# Designing a nanobody against a muconolactone isomerase domain-containing protein

The target, a muconolactone isomerase domain-containing protein from a Planctomycetota bacterium: MLFLLEVEVEHPPSGSMVKFLERVVQEWDAFQRLQDRGKILAGGKLSGRRGAAAILQVRGPEDADLLVASLPLFPHFTRISLTPLVDAEEARGNARRLLAVARRMQPDAPSESPSSQERG

The starting nanobody, numbered sequentially along its chain: QVQLVESGGGVVQAGGSLRLSCAASGSISSISIMAWYRQAPGNVRRLVAAINSGGGRPNYEDSVRGRFTISRDNAENTVSLQMNSLKPEDTAIYYCNVFARRGGELRPEGSWGQGTQVTVSS

Predicted structure:
């Protein structure tokens, strides 16, 4: 299953900046290992904010939760969003089926003008 | 509001064992993750072990893999950490937390507890 992971990270604790940055490096090392294993398909740091986003490839929502809970910065995440995704090819197929159904169910319409927004 | 209470810490010699327990004071009907963390003086809080509600394989920090075992008891609303072959570097305050999935977000269900001190002497 595909998940969109989005996380926000707290401000570093005072008096521990070096230790916190060591954990940040460990976080990106863990990210690379997960990517090498096919668990993360793509992702990176949010530009201009404290956080990151990634596309996860896992078995289900419980595996997604455990993956995130295993990240070095997990205790410092202030927000963790995990959104299941439908694969783009499946989403496209579903949309084509819905369009076909909608076309059969639409009432007979007057002749189409060049502007489709004039139909009501 | 869920209140978390850690217990089972103490002073032990290197090579010894301890079992930590974490009790939740409220109903945790939708808990996804139960986890143990530790914090040594002057360091940030770090994950030790985490387990999900589905009974999948737990995750462990590399330095404790093979020595520590996390387990959960859903009927008792508890998570435990069996710590074997303890080393002086395991000395820390140990904390637990529990997390639930709510509306596509994974969130803590309560505040951090006071923790339980583990001290490993040589």

All structures and binding outcomes here are computed, and none comes from an experiment.

## CDR1 and the target's helix

Problem: What does S32→F, in the nanobody's CDR1, do to the starting design?

Solution: Predicted affinity decreases sharply. S32 hydrogen-bonds to D65 on a target helix, whereas the candidate has no reliable binding pose. Phenylalanine's side chain cannot make that bond, which may explain the loss. The starting design remains the best so far.

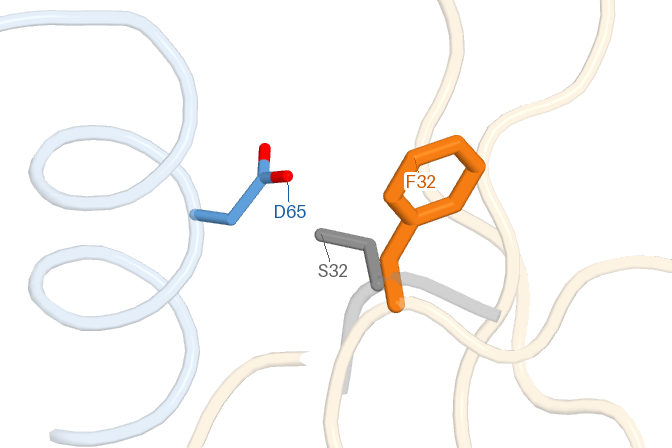
S32→F beside target D65, with the old side chain in gray, the new one in orange and target residues in blue. Here and below, any dashes link polar atoms that lie close in one sampled model; the text follows the consensus of the predictions, so the two can differ.

Problem: How does S32→G fare together with L106→I in CDR3?

Solution: The pair is computed to be strongly unfavorable and is dropped. No dependable pose emerges. Glycine removes the hydroxyl that reaches target D65. Isoleucine moves the branch point of L106, which rests against target D65 and I80 and forms a backbone hydrogen bond with I80. Either change could be responsible.

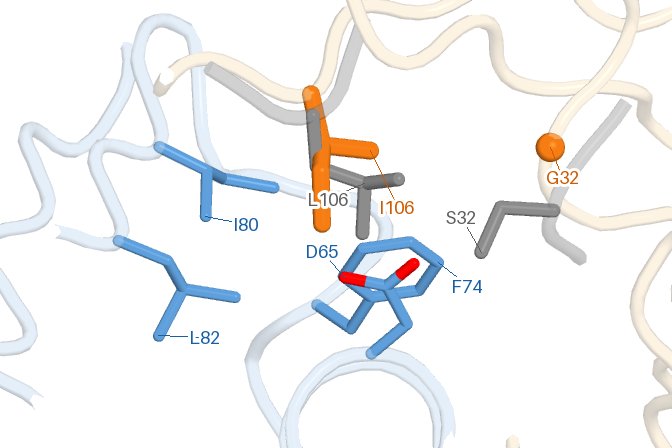
S32→G and L106→I with target D65, F74, I80 and L82.

Problem: What happens with S32→D?

Solution: This change is expected to hurt badly, and the complex becomes uncertain. Aspartate replaces a hydrogen-bond donor with a negative charge beside target D65, so repulsion is plausible. The starting design appears to rely on serine's hydroxyl, and S32 stays.

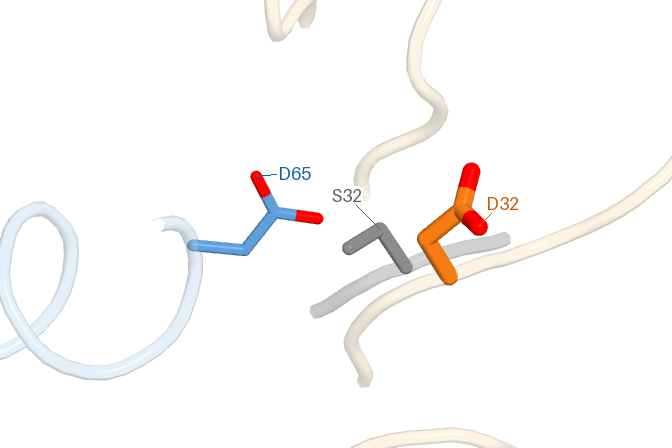
S32→D next to target D65.

## Around CDR2, CDR3 and CDR1

Problem: How does the design respond to N59→D in CDR2?

Solution: Predicted affinity decreases, so N59 is retained. Its amide touches and hydrogen-bonds to target S70, while the candidate cannot be placed with confidence. Aspartate has a similar shape, but its charge may be unwelcome near a target helix that already carries E62 and D65.

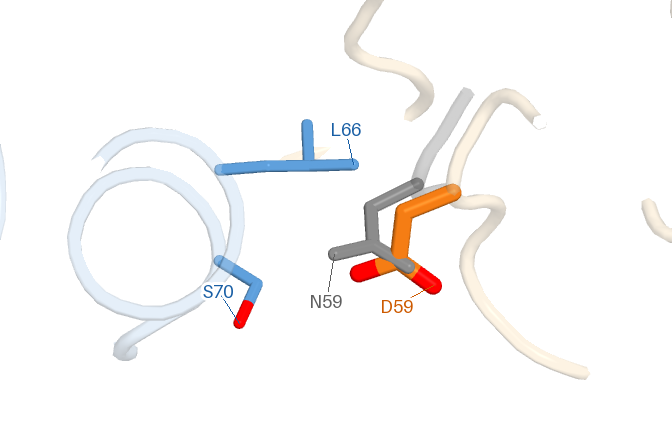
N59→D with target L66 and S70.

Problem: What comes of making G104→N and L106→Y together in CDR3?

Solution: The combination is computed to be unfavorable and is set aside. In the starting design, the backbones of G104 and L106 hydrogen-bond to target L82 and I80 respectively, pairing the loop with a target strand. The candidate has no trustworthy pose, and this result alone cannot separate the changes.

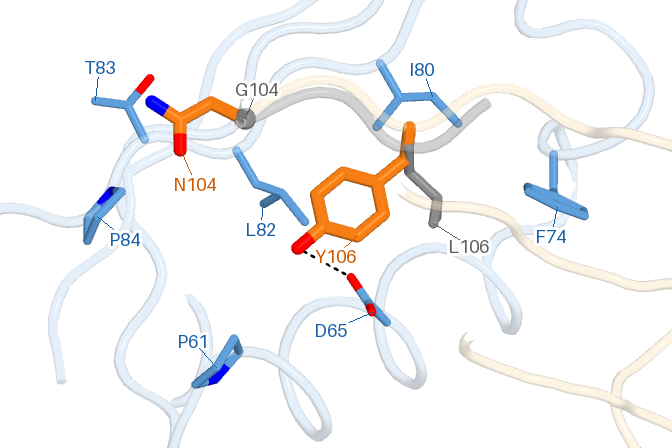
G104→N and L106→Y with target D65, F74, I80, L82 and T83.

Problem: And L106→Y alone?

Solution: It is expected to hurt, again leaving the pose unsettled, so tyrosine is enough to account for the previous result. Leucine lies between target D65 on the helix and I80 on the strand, where a rigid ring may fit less well. L106 stays.

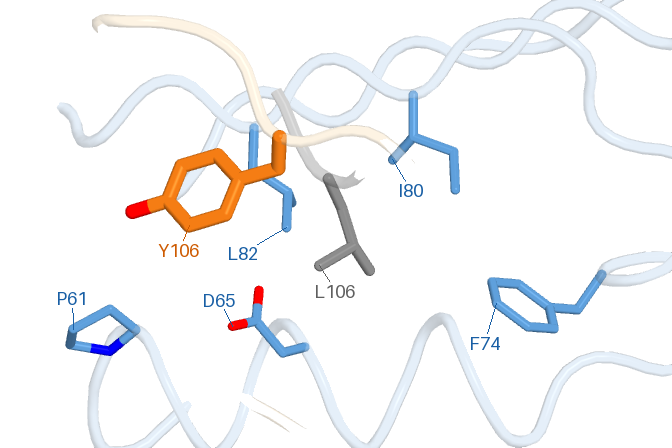
L106→Y with target P61, D65, F74, I80 and L82.

Problem: What is the effect of S53→Y in CDR2?

Solution: Predicted affinity is essentially unchanged, and the change is not kept. S53 only grazes target E62, and tyrosine finds no lasting partner. Elsewhere, nanobody Y37 and N52 gain hydrogen bonds to the backbone of target A69 and E62, respectively. Nanobody N59 loses its bond to target S70, and nanobody E105 stops resting against target R79 and S81. These gains and losses may cancel.

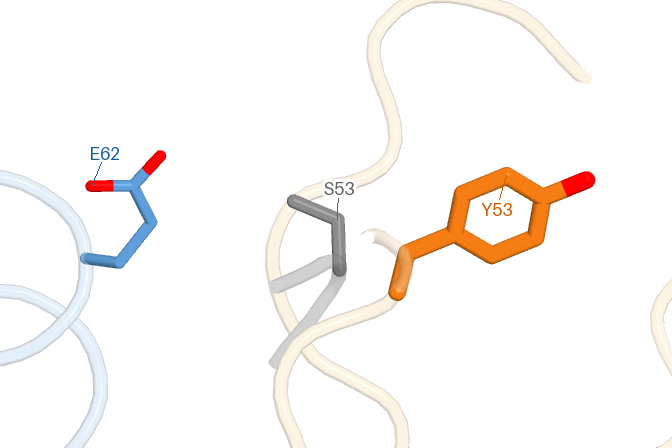
S53→Y near target E62.

Problem: Back in CDR1, how does I33→H perform?

Solution: It is computed to be highly unfavorable, so I33 remains. Isoleucine lies against target D65, L66 and A69, while the histidine candidate yields no convincing pose. A small polar ring probably covers this partly hydrophobic stretch of helix poorly.

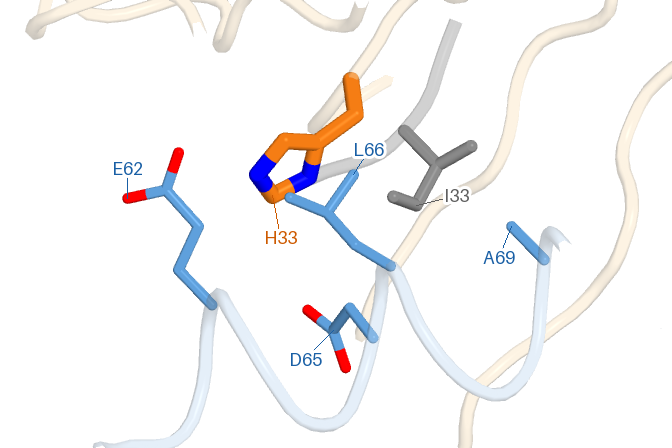
I33→H with target E62, D65, L66 and A69.

## CDR3 along the target's strand

Problem: What does G104→N do by itself?

Solution: Predicted affinity increases, making this candidate the best design so far. N104 preserves glycine's backbone hydrogen bond to target L82 and adds side-chain packing against target L82 and T83. That extra surface likely outweighs the packing lost between nanobody E105 and target R79. The earlier pairing with L106→Y evidently masked a useful change.

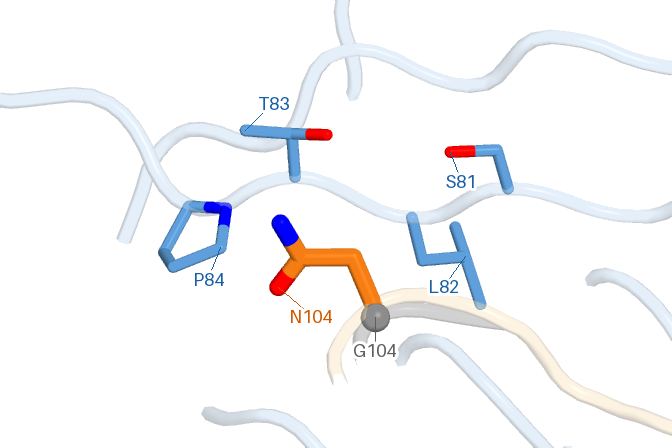
G104→N with target S81, L82, T83 and P84.

Problem: With N104 in place, what follows from L106→F?

Solution: The change is expected to hurt and is not carried forward. Phenylalanine keeps leucine's contacts with target D65 and I80, including the backbone bond, and also reaches target F74. Nanobody N104 gains a hydrogen bond to target T83, though nanobody I33 loses touch with target A69. These contacts do not readily explain the outcome. As with tyrosine, the ring may be an awkward fit.

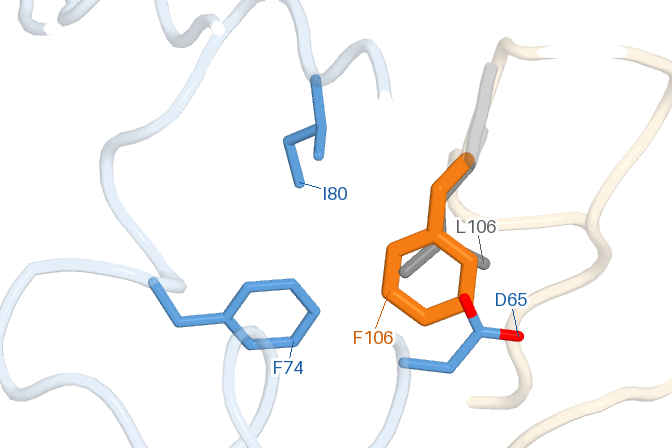
L106→F with target D65, F74 and I80.

## The target's helical face

Problem: How do I33→W in CDR1 and P108→L in CDR3 fare together?

Solution: The pair is computed to be favorable and joins N104 in the best design so far. Where I33 covers target D65, L66 and A69, W33 covers E62, D65 and L66 and hydrogen-bonds to D65. Tryptophan offers an NH donor along with much more nonpolar surface than histidine. P108 has no persistent target contact, whereas L108 meets target F74.

The nanobody also shifts. Its Y37 hydrogen-bonds to the backbone of target A69, its V44 reaches target Q26, and its F99 meets target A69. Nanobody S32 gives up its bond to target D65, Y37 leaves target P75, and nanobody R46 no longer sits close to the similarly charged target R23. With so much moving, neither change can take sole credit.

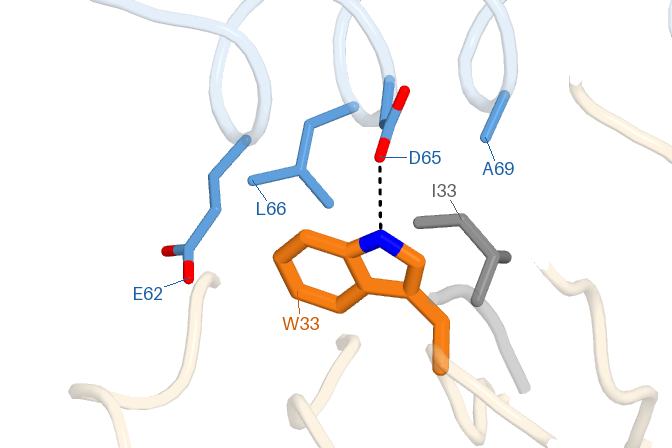
I33→W with target E62, D65, L66 and A69.

Problem: What does L106→E do in this design?

Solution: Predicted affinity decreases steeply, and no reliable pose is found. L106 now nestles against target V68 as well as D65 and I80. Glutamate would put a negative charge among hydrophobic side chains and beside an aspartate, both likely to be costly. Leucine is kept.

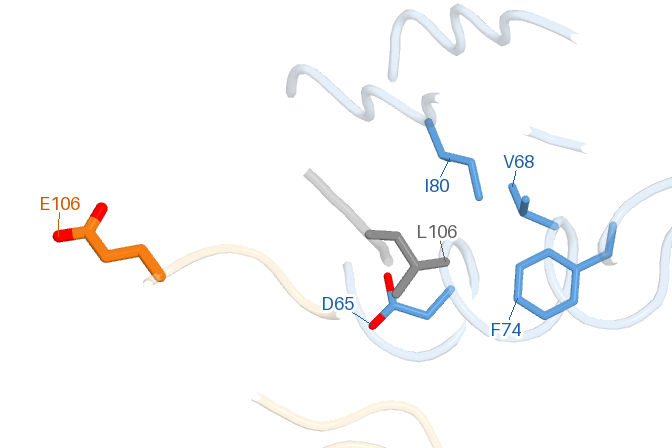
L106→E laid onto the earlier design's pose, with target D65, V68, F74 and I80.

Problem: What is the result of N52→R in CDR2?

Solution: This change is expected to help, and the candidate becomes the best design so far. N52 makes only glancing contact with target E62, while R52 lies against it and forms a salt bridge. Arginine's reach and positive charge appear well suited to this acidic part of the helix.

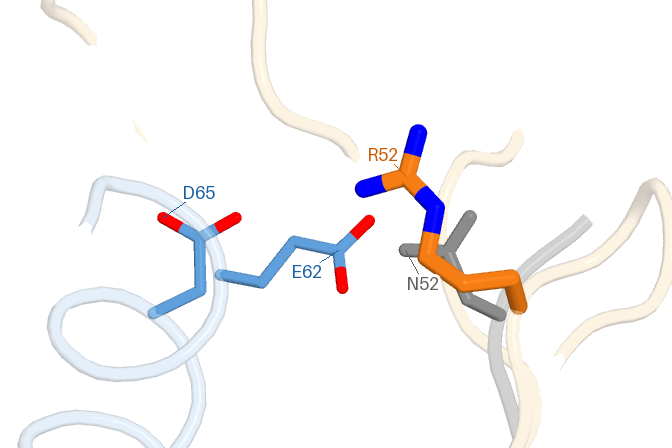
N52→R with target E62 and D65.

## CDR3 beside target F74 and P75

Problem: How does the design take F99→V and L108→E, both in CDR3?

Solution: Together they are computed to be very unfavorable, and neither is adopted. V99 still touches target A69 and F74, and E108 touches target F74 and P75, as L108 does by this stage. However, valine offers less surface than phenylalanine, and glutamate brings charge to a nonpolar patch. Nanobody R101 also loses its packing and hydrogen bond with target L82. Any of these could contribute, and the changes cannot be judged separately.

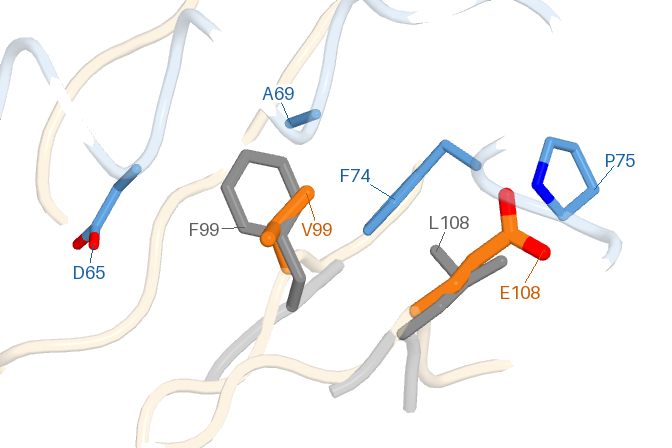
F99→V and L108→E with target D65, A69, F74 and P75.

Problem: What happens with L108→A?

Solution: Predicted affinity decreases, so L108 stays. Leucine spans target F74 and P75, while alanine reaches only F74. Both are nonpolar, which suggests that this position needs enough hydrophobic bulk to cover the patch.

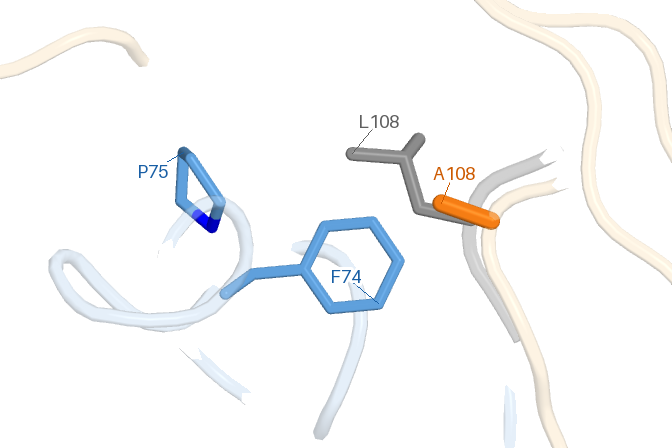
L108→A with target F74 and P75.

## What this target wants from a binder

The best design overall carries I33→W, N52→R, G104→N and P108→L: QVQLVESGGGVVQAGGSLRLSCAASGSISSISWMAWYRQAPGNVRRLVAAIRSGGGRPNYEDSVRGRFTISRDNAENTVSLQMNSLKPEDTAIYYCNVFARRGNELRLEGSWGQGTQVTVSS

Its predicted affinity is far higher than that of the starting design, and its interface is modelled with confidence.

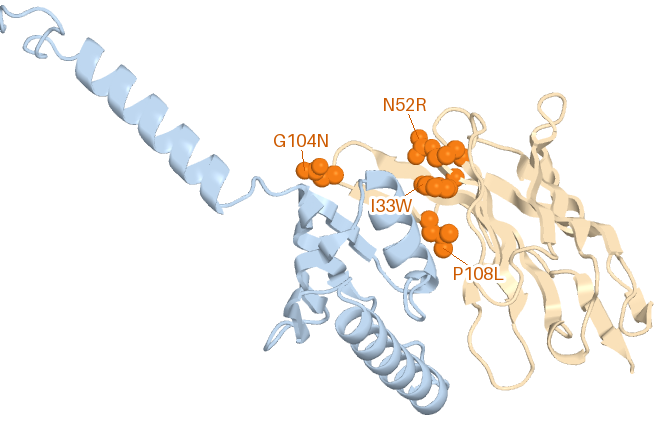
The whole final complex, with the target in pale blue, the nanobody in pale orange and the side chains that differ from the start as orange spheres.

At the target's acidic helix, the predictions favor positive charges and hydrogen-bond donors. Nanobody R52 forms a salt bridge with target E62, and nanobody R101 forms one with target D65. Nanobody W33 combines broad packing with a hydrogen bond to D65, though its benefit is seen only alongside L108.

Along the target's strand, they favor a CDR3 that pairs backbone to backbone. Nanobody N104 bonds to and rests against target L82, while nanobody E105 forms a salt bridge with target R79. At nanobody position 106, leucine outperforms every alternative tried, bonding to target I80 and filling the space beside target D65 and V68.

Around target A69, F74 and P75, they favor sizeable nonpolar side chains, supplied by nanobody F99 and L108. The framework contributes too, with Y37 bonding to the backbone of target A69 and W112 resting on target P75.

In the nanobody, the predictions argue against acidic residues at 32, 59 and 106, phenylalanine at 32, histidine at 33, aromatic rings at 106 and alanine at 108. They favor side chains matched to the local shape and charge, since added contacts alone do not ensure a better design.